# Fitting a minibinder to a DUF3791 protein

A methionine lies in a helical patch of this DUF3791 domain-containing protein from Lachnospiraceae, with both oily and charged residues nearby. That patch is the target of a 94-residue minibinder. All structures and binding effects here are computed, not measured.

Target sequence: MATYISTVSEKRKNACAINLMRSMLIKFAQNHNLPFEEAMLQFAESSTYDMLFDFDTAVWKEGPDYLLDLYEDEIRSTHSIAM

Starting binder: SLLDQLKGIPEDSIDEFIDELRPELEKAAAESGGAITKREVITVLKAIKMAPTIYVADGSYAEAGITPQQFVLAVVNQIKNPDLRAATKRALGN

Predicted starting complex, target first:
Amino acid sequence: MATYISTVSEKRKNACAINLMRSMLIKFAQNHNLPFEEAMLQFAESSTYDMLFDFDTAVWKEGPDYLLDLYEDEIRSTHSIAM
Amino acid sequence: SLLDQLKGIPEDSIDEFIDELRPELEKAAAESGGAITKREVITVLKAIKMAPTIYVADGSYAEAGITPQQFVLAVVNQIKNPDLRAATKRALGN
């Protein structure tokens, strides 16, 4: 059934997205002197997280530096509003 | 305890784990009088759902003798909301 083929593709995309996020958050946590686990929770609140796991955005195909830039841009935007 | 179910659990079993955890956290939020928001519960569930895949991908945790259960607890310990942090620990049996 087409559902089984689609499910396998979605599992692969999901694994790619998580590994991309992991690579990005290692760098983010180091740059910001945060525990990695804190960075995980912070990112889970973000719109960048939502974009990454919306596979139609194709963000999951990008590199960790692209994802980091996207996330840092979001932080700068929300930080500017909070000031 | 629910946390004990993570012993040797591959990332394929995480969905069942989350399905058991979610109602406990939703109940805690409903009983909290606004101290715990639905958004905060969703955030915690997202982070915990990813933990097994990250644990397996990063061999340094297992090399250091850190169990999957300890890694999940490390994530929970970073929850800023103390009411949610406590509720999550209780739901995990800790």

Each trial mutates the template, the best binder so far, and is judged against it.

## Trial 1: T53N+I54L

Binder T53 touches target I18, while binder I54 nestles among target M21, R22, F36 and M40. What does T53N+I54L do to binding?

Result: It improves predicted binding and becomes the template. Both positions keep their partners, and binder F71 gains target M40, though binder R39 loses a backbone hydrogen bond to target E45. Neither mutation can be credited alone.

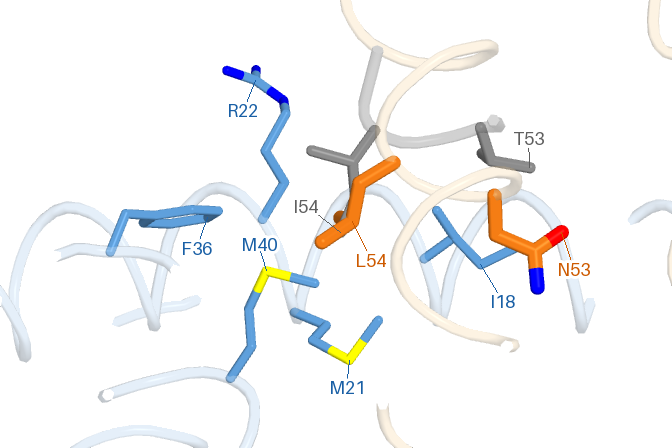
T53N+I54L beside target I18, M21 and M40, with old side chains gray, new ones orange and target residues blue. In every panel, a dashed line is a polar contact in that particular model; the discussion ignores those that don't recur across predictions.

## Trial 2: L54M+V75M

Binder L54 occupies the pocket around target M21 and F36; binder V75 meets target E37, M40 and L41. Is L54M+V75M enhancing, neutral or detrimental?

Result: Strongly detrimental to predicted affinity. Both methionines keep those partners, but binder A47 loses target L41 and binder F71 loses target F36. The longer chains may displace their neighbors.

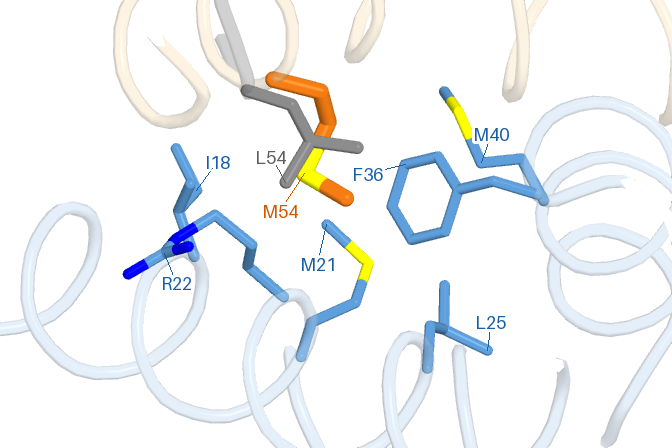
L54M among target M21, R22, F36 and M40.

## Trial 3: Q78I

Binder Q78 rests against target E37 and E38. How does Q78I change binding?

Result: It sharply erodes modelled binding. Isoleucine reaches target L41, but binder I79 loses that contact, and binder K80 loses its salt bridge to target E38. The losses may outweigh the gain.

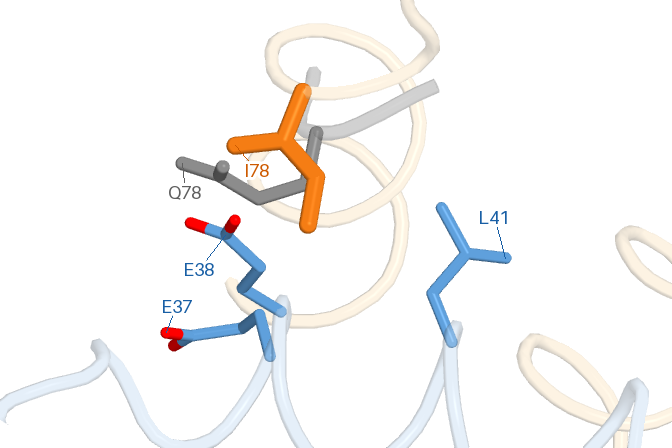
Q78I beside target E37, E38 and L41.

## Trial 4: L54V+Y61W

Binder L54 contacts target M21, R22, F36 and M40, while binder Y61 grazes that F36. What does L54V+Y61W do to binding?

Result: It impairs predicted binding. Tryptophan settles against target F36, but valine no longer reaches target M21, possibly leaving the pocket underfilled.

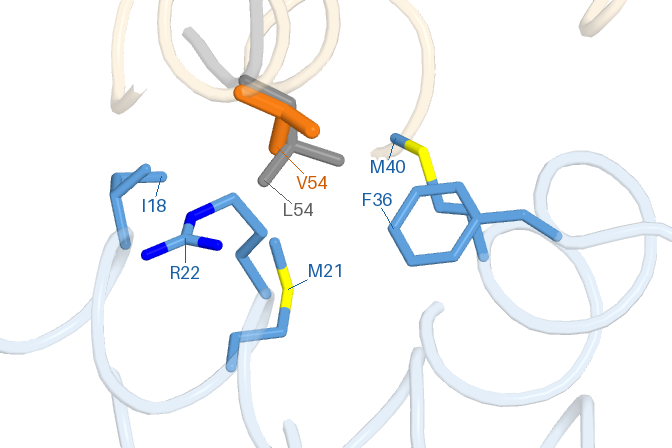
L54V with target M21, R22, F36 and M40.

## Trial 5: A47V

Binder A47 sits against target L41. Is A47V enhancing, neutral or detrimental?

Result: Highly detrimental to computed affinity. Valine adds target M40, while binder F71 loses target F36. A branched side chain may be too bulky here.

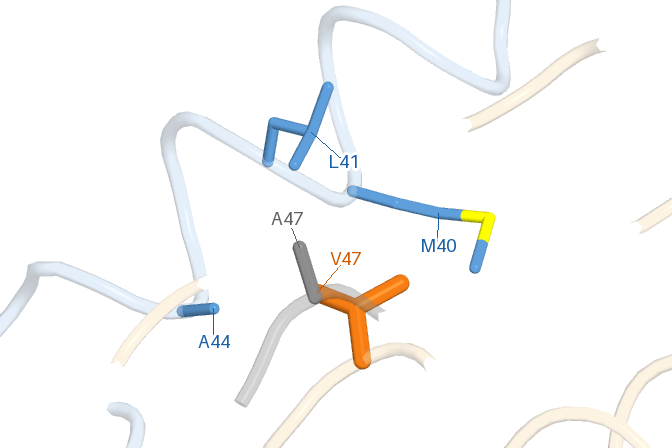
A47V facing target M40, L41 and A44.

## Trial 6: P52T+Q78I

Binder P52 has no consistent target contact; binder Q78 meets target E37 and E38. How does P52T+Q78I change binding?

Result: It boosts predicted binding, and both mutations enter the template. Binder I78 makes the same trade as before, but now binder M50 gains target F43 and A44, and binder A51 gains target M40.

Only P52T separates this design from trial 3, yet the threonine makes no lasting target contact. Proline lacks the backbone hydrogen that helices bond through, so replacing it probably lets the binder's third helix seat better.

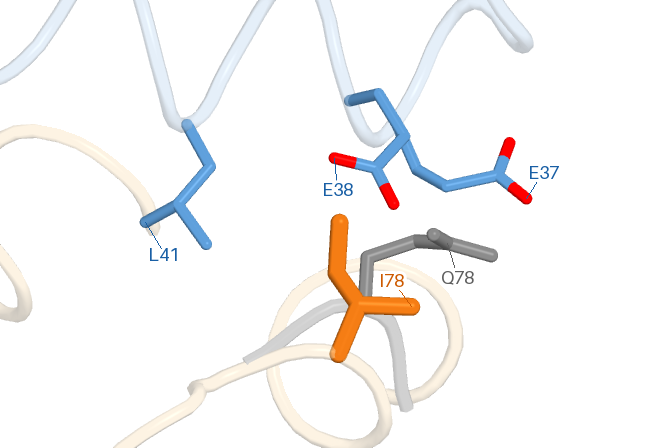
Q78I alongside target E37, E38 and L41.

## Trial 7: L54I

Binder L54 lies among target M21, R22, F36 and M40. What does the reversion L54I do to binding?

Result: It improves modelled binding and is carried forward. Its partners are unchanged and binder V75 loses target M40, so contacts do not explain the gain. Isoleucine's shape may simply fit better.

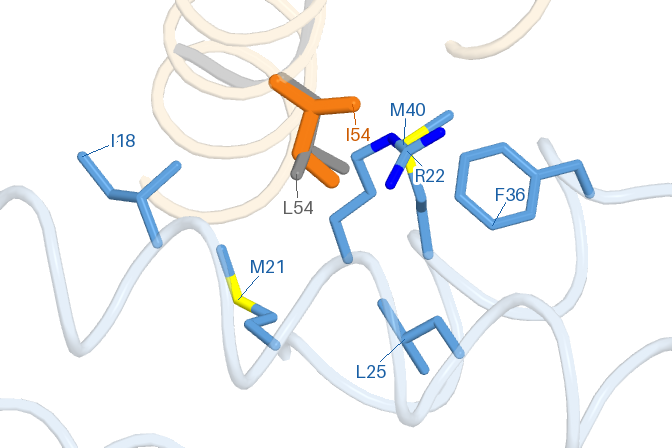
L54I amid target M21, R22, F36 and M40.

## Trial 8: K46A+N53L

Binder K46 leans on target Y49 and forms a salt bridge with target D50; binder N53 touches target I18. Is K46A+N53L enhancing, neutral or detrimental?

Result: Strongly detrimental, by prediction. Leucine retains target I18, but alanine only brushes target A44 and Y49. The lost charge pair is a likely cause, though it is not tested alone.

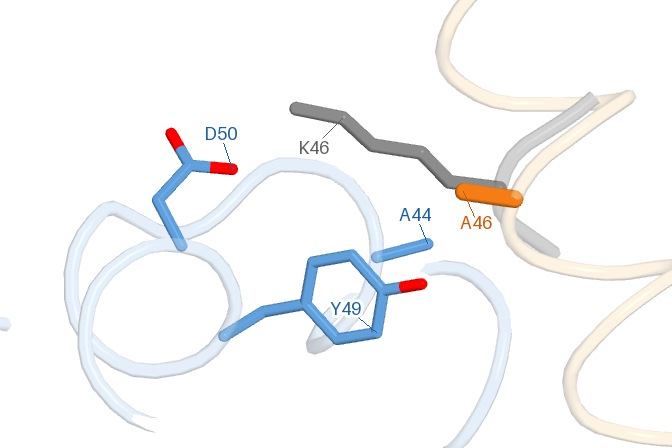
K46A near target A44, Y49 and D50.

## Trial 9: I79W

Binder I79, in a loop, skims target L41. How does I79W change binding?

Result: It severely erodes predicted binding. The binder can no longer be placed reliably, so poor accommodation of the large ring is only a guess.

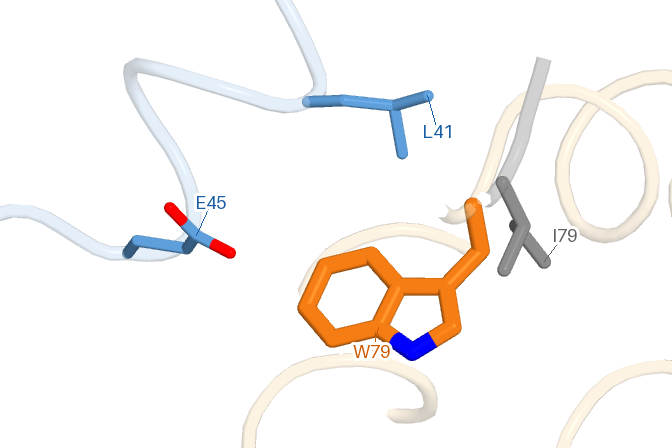
I79W with target L41 and E45.

## Trial 10: A57F+D58Q

Binder A57 grazes target I18 and N19, and binder D58 forms a salt bridge with target R22. What does A57F+D58Q do to binding?

Result: No clear predicted effect, so the template stays. Phenylalanine covers target A15 and I18, while glutamine hydrogen-bonds to target N19 and R22. These gains may offset the lost salt bridge.

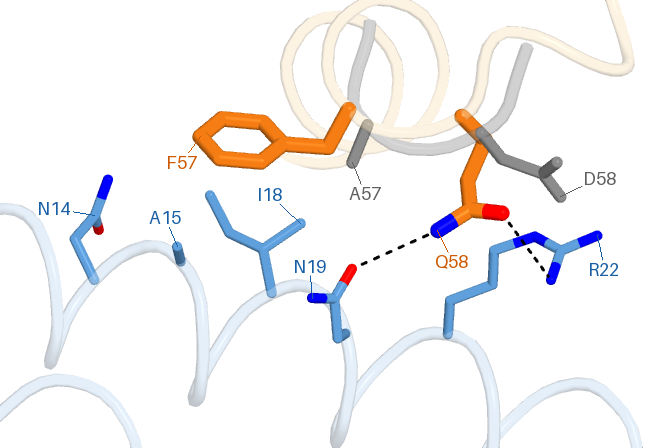
A57F+D58Q beside target A15, I18, N19 and R22.

## Trial 11: A51M+F71H

Binder A51 and F71 both touch target M40, and the ring also meets target F36. Is A51M+F71H enhancing, neutral or detrimental?

Result: Very detrimental to modelled affinity. Methionine keeps target M40, but histidine manages only a glancing contact with target E37. Both crowding and a more polar ring could contribute.

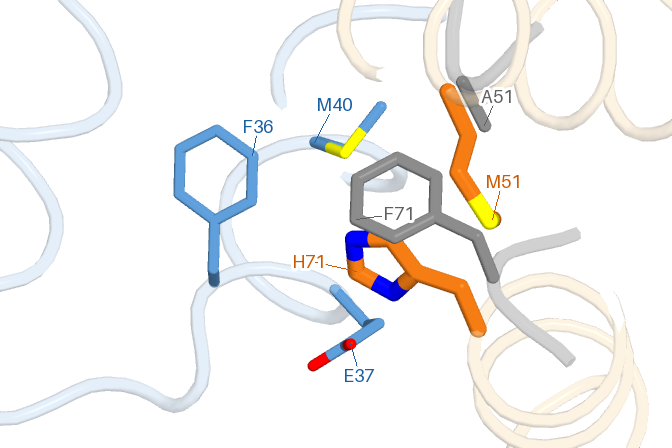
A51M+F71H near target F36, E37 and M40.

## Trial 12: T43S+N53M

Binder T43 rests on target A44 and E45, and binder N53 on target I18. How does T43S+N53M change binding?

Result: It greatly erodes computed binding. Methionine adds target F53, while serine hardly reaches threonine's old partners. The missing methyl group may matter, as may the loss of asparagine.

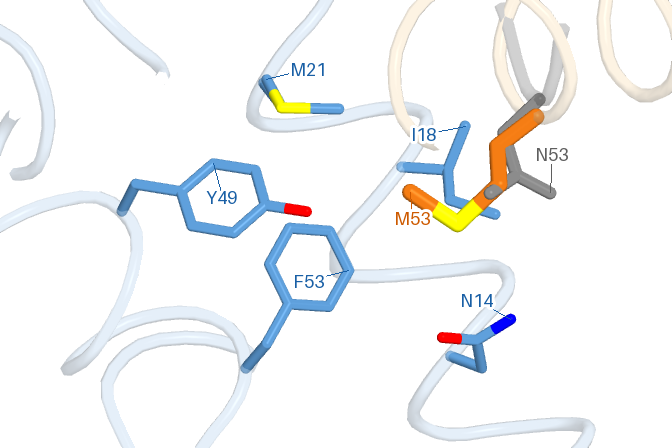
N53M with target I18, M21 and F53.

## Trial 13: M50I

Binder M50 spans target M21, M40, F43, A44 and Y49. What does M50I do to binding?

Result: Predicted binding is about the same, and the template keeps methionine. Isoleucine reaches the same partners, suggesting that either hydrophobic shape serves.

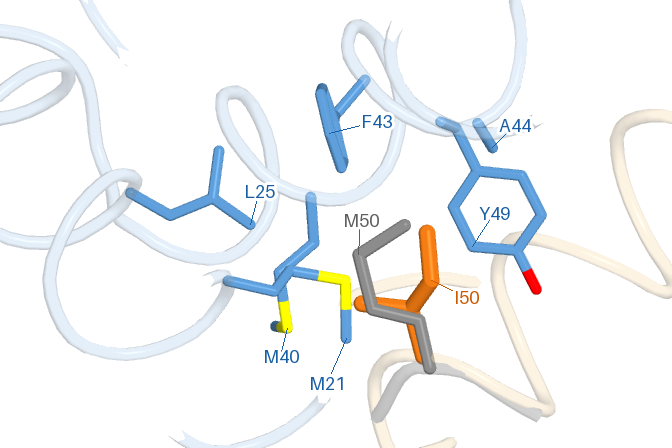
M50I among target M21, M40, F43, A44 and Y49.

## Trial 14: A51V

Binder A51 abuts target M40. Is A51V enhancing, neutral or detrimental?

Result: Detrimental to predicted affinity. Valine keeps that contact, while target L41 trades binder A47 for binder V75. Extra bulk may nudge the helix out of place.

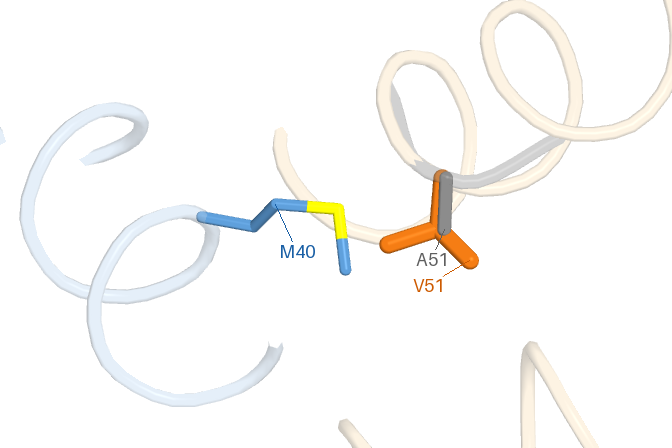
A51V next to target M40.

## Trial 15: A47V+I54D

Binder A47 meets target L41, and binder I54 fills the pocket around target M21 and F36. How does A47V+I54D change binding?

Result: It drastically erodes predicted binding, and no dependable arrangement emerges. Burying a charge is probably costly, even near target R22, but A47V is already damaging alone.

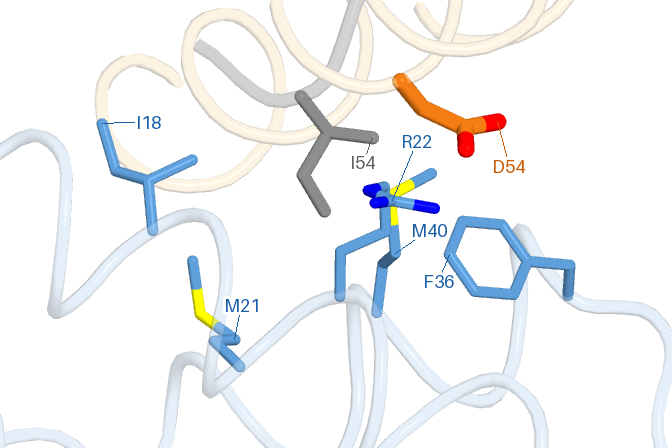
I54D with target M21, R22, F36 and M40.

## Trial 16: I54S+I79T

Binder I54 contacts target M21, R22, F36 and M40; binder I79 just reaches target L41. What does I54S+I79T do to binding?

Result: It badly impairs modelled binding, leaving the binder's placement uncertain. Small, polar serine probably cannot fill the oily pocket, although I79T may share the blame.

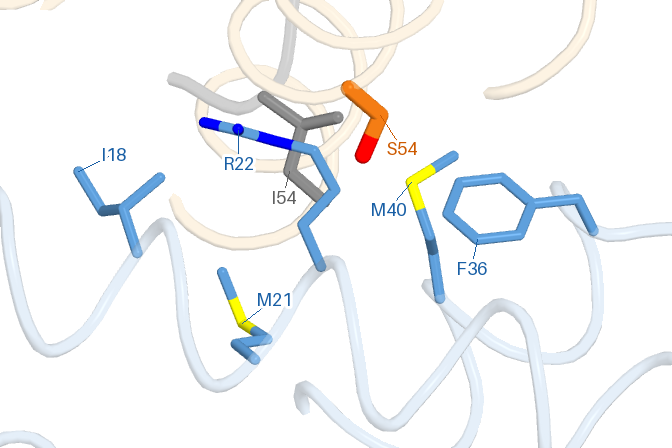
I54S near target M21, R22, F36 and M40.

## Trial 17: K46Y+I78V

Binder K46 engages target Y49 and D50, while binder I78 lies along target E37, E38 and L41. Is K46Y+I78V enhancing, neutral or detrimental?

Result: Strongly detrimental in the prediction. Tyrosine keeps target Y49 without the salt bridge, valine only grazes target L41, and the binder shifts. Loosening both sites may let it slide.

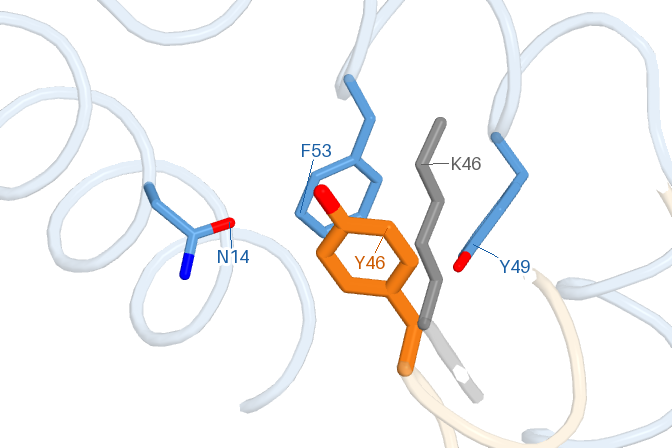
K46Y near target N14, Y49 and F53, with the old binder overlaid on the new pose.

## The final design

The best design comes from trial 7. It carries P52T+N53 in place of the original proline and threonine, plus isoleucine at 78, making the net change P52T+T53N+Q78I. It is predicted to bind far better than the start, through a confidently modelled interface.

Final binder: SLLDQLKGIPEDSIDEFIDELRPELEKAAAESGGAITKREVITVLKAIKMATNIYVADGSYAEAGITPQQFVLAVVNIIKNPDLRAATKRALGN

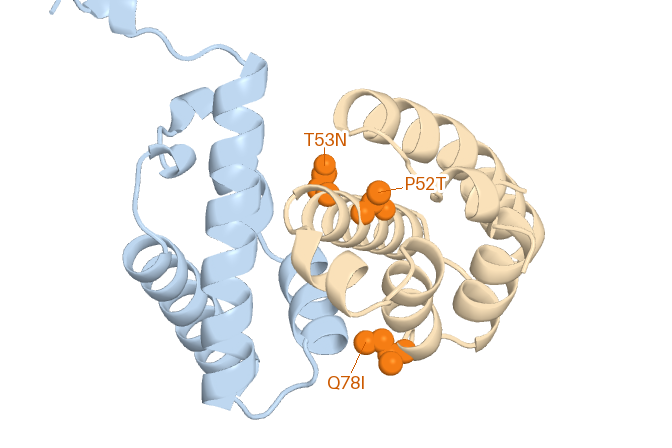
The final complex, with the target pale blue, the binder pale orange and side chains changed from the start as orange spheres.

## What this target wants

The predictions favor a closely fitted hydrophobic center around target M21, F36 and M40. On the binder, that means isoleucine at 54, methionine or isoleucine at 50, probably phenylalanine at 71, and small alanines at 47 and 51. Threonine is favored over proline at 52, and isoleucine at 78 succeeds only alongside that change.

At the rim, the favored design pairs binder K46 with target D50, binder D12 with target K11, and binder D58 with target R22, though A57F+D58Q does about as well. Binder T43 and N53 seem worth keeping, on evidence from paired mutations only.

The predictions argue against extra bulk at binder positions 47 and 51, tryptophan at 79, and combinations that remove the lysine at 46 or make 54 polar.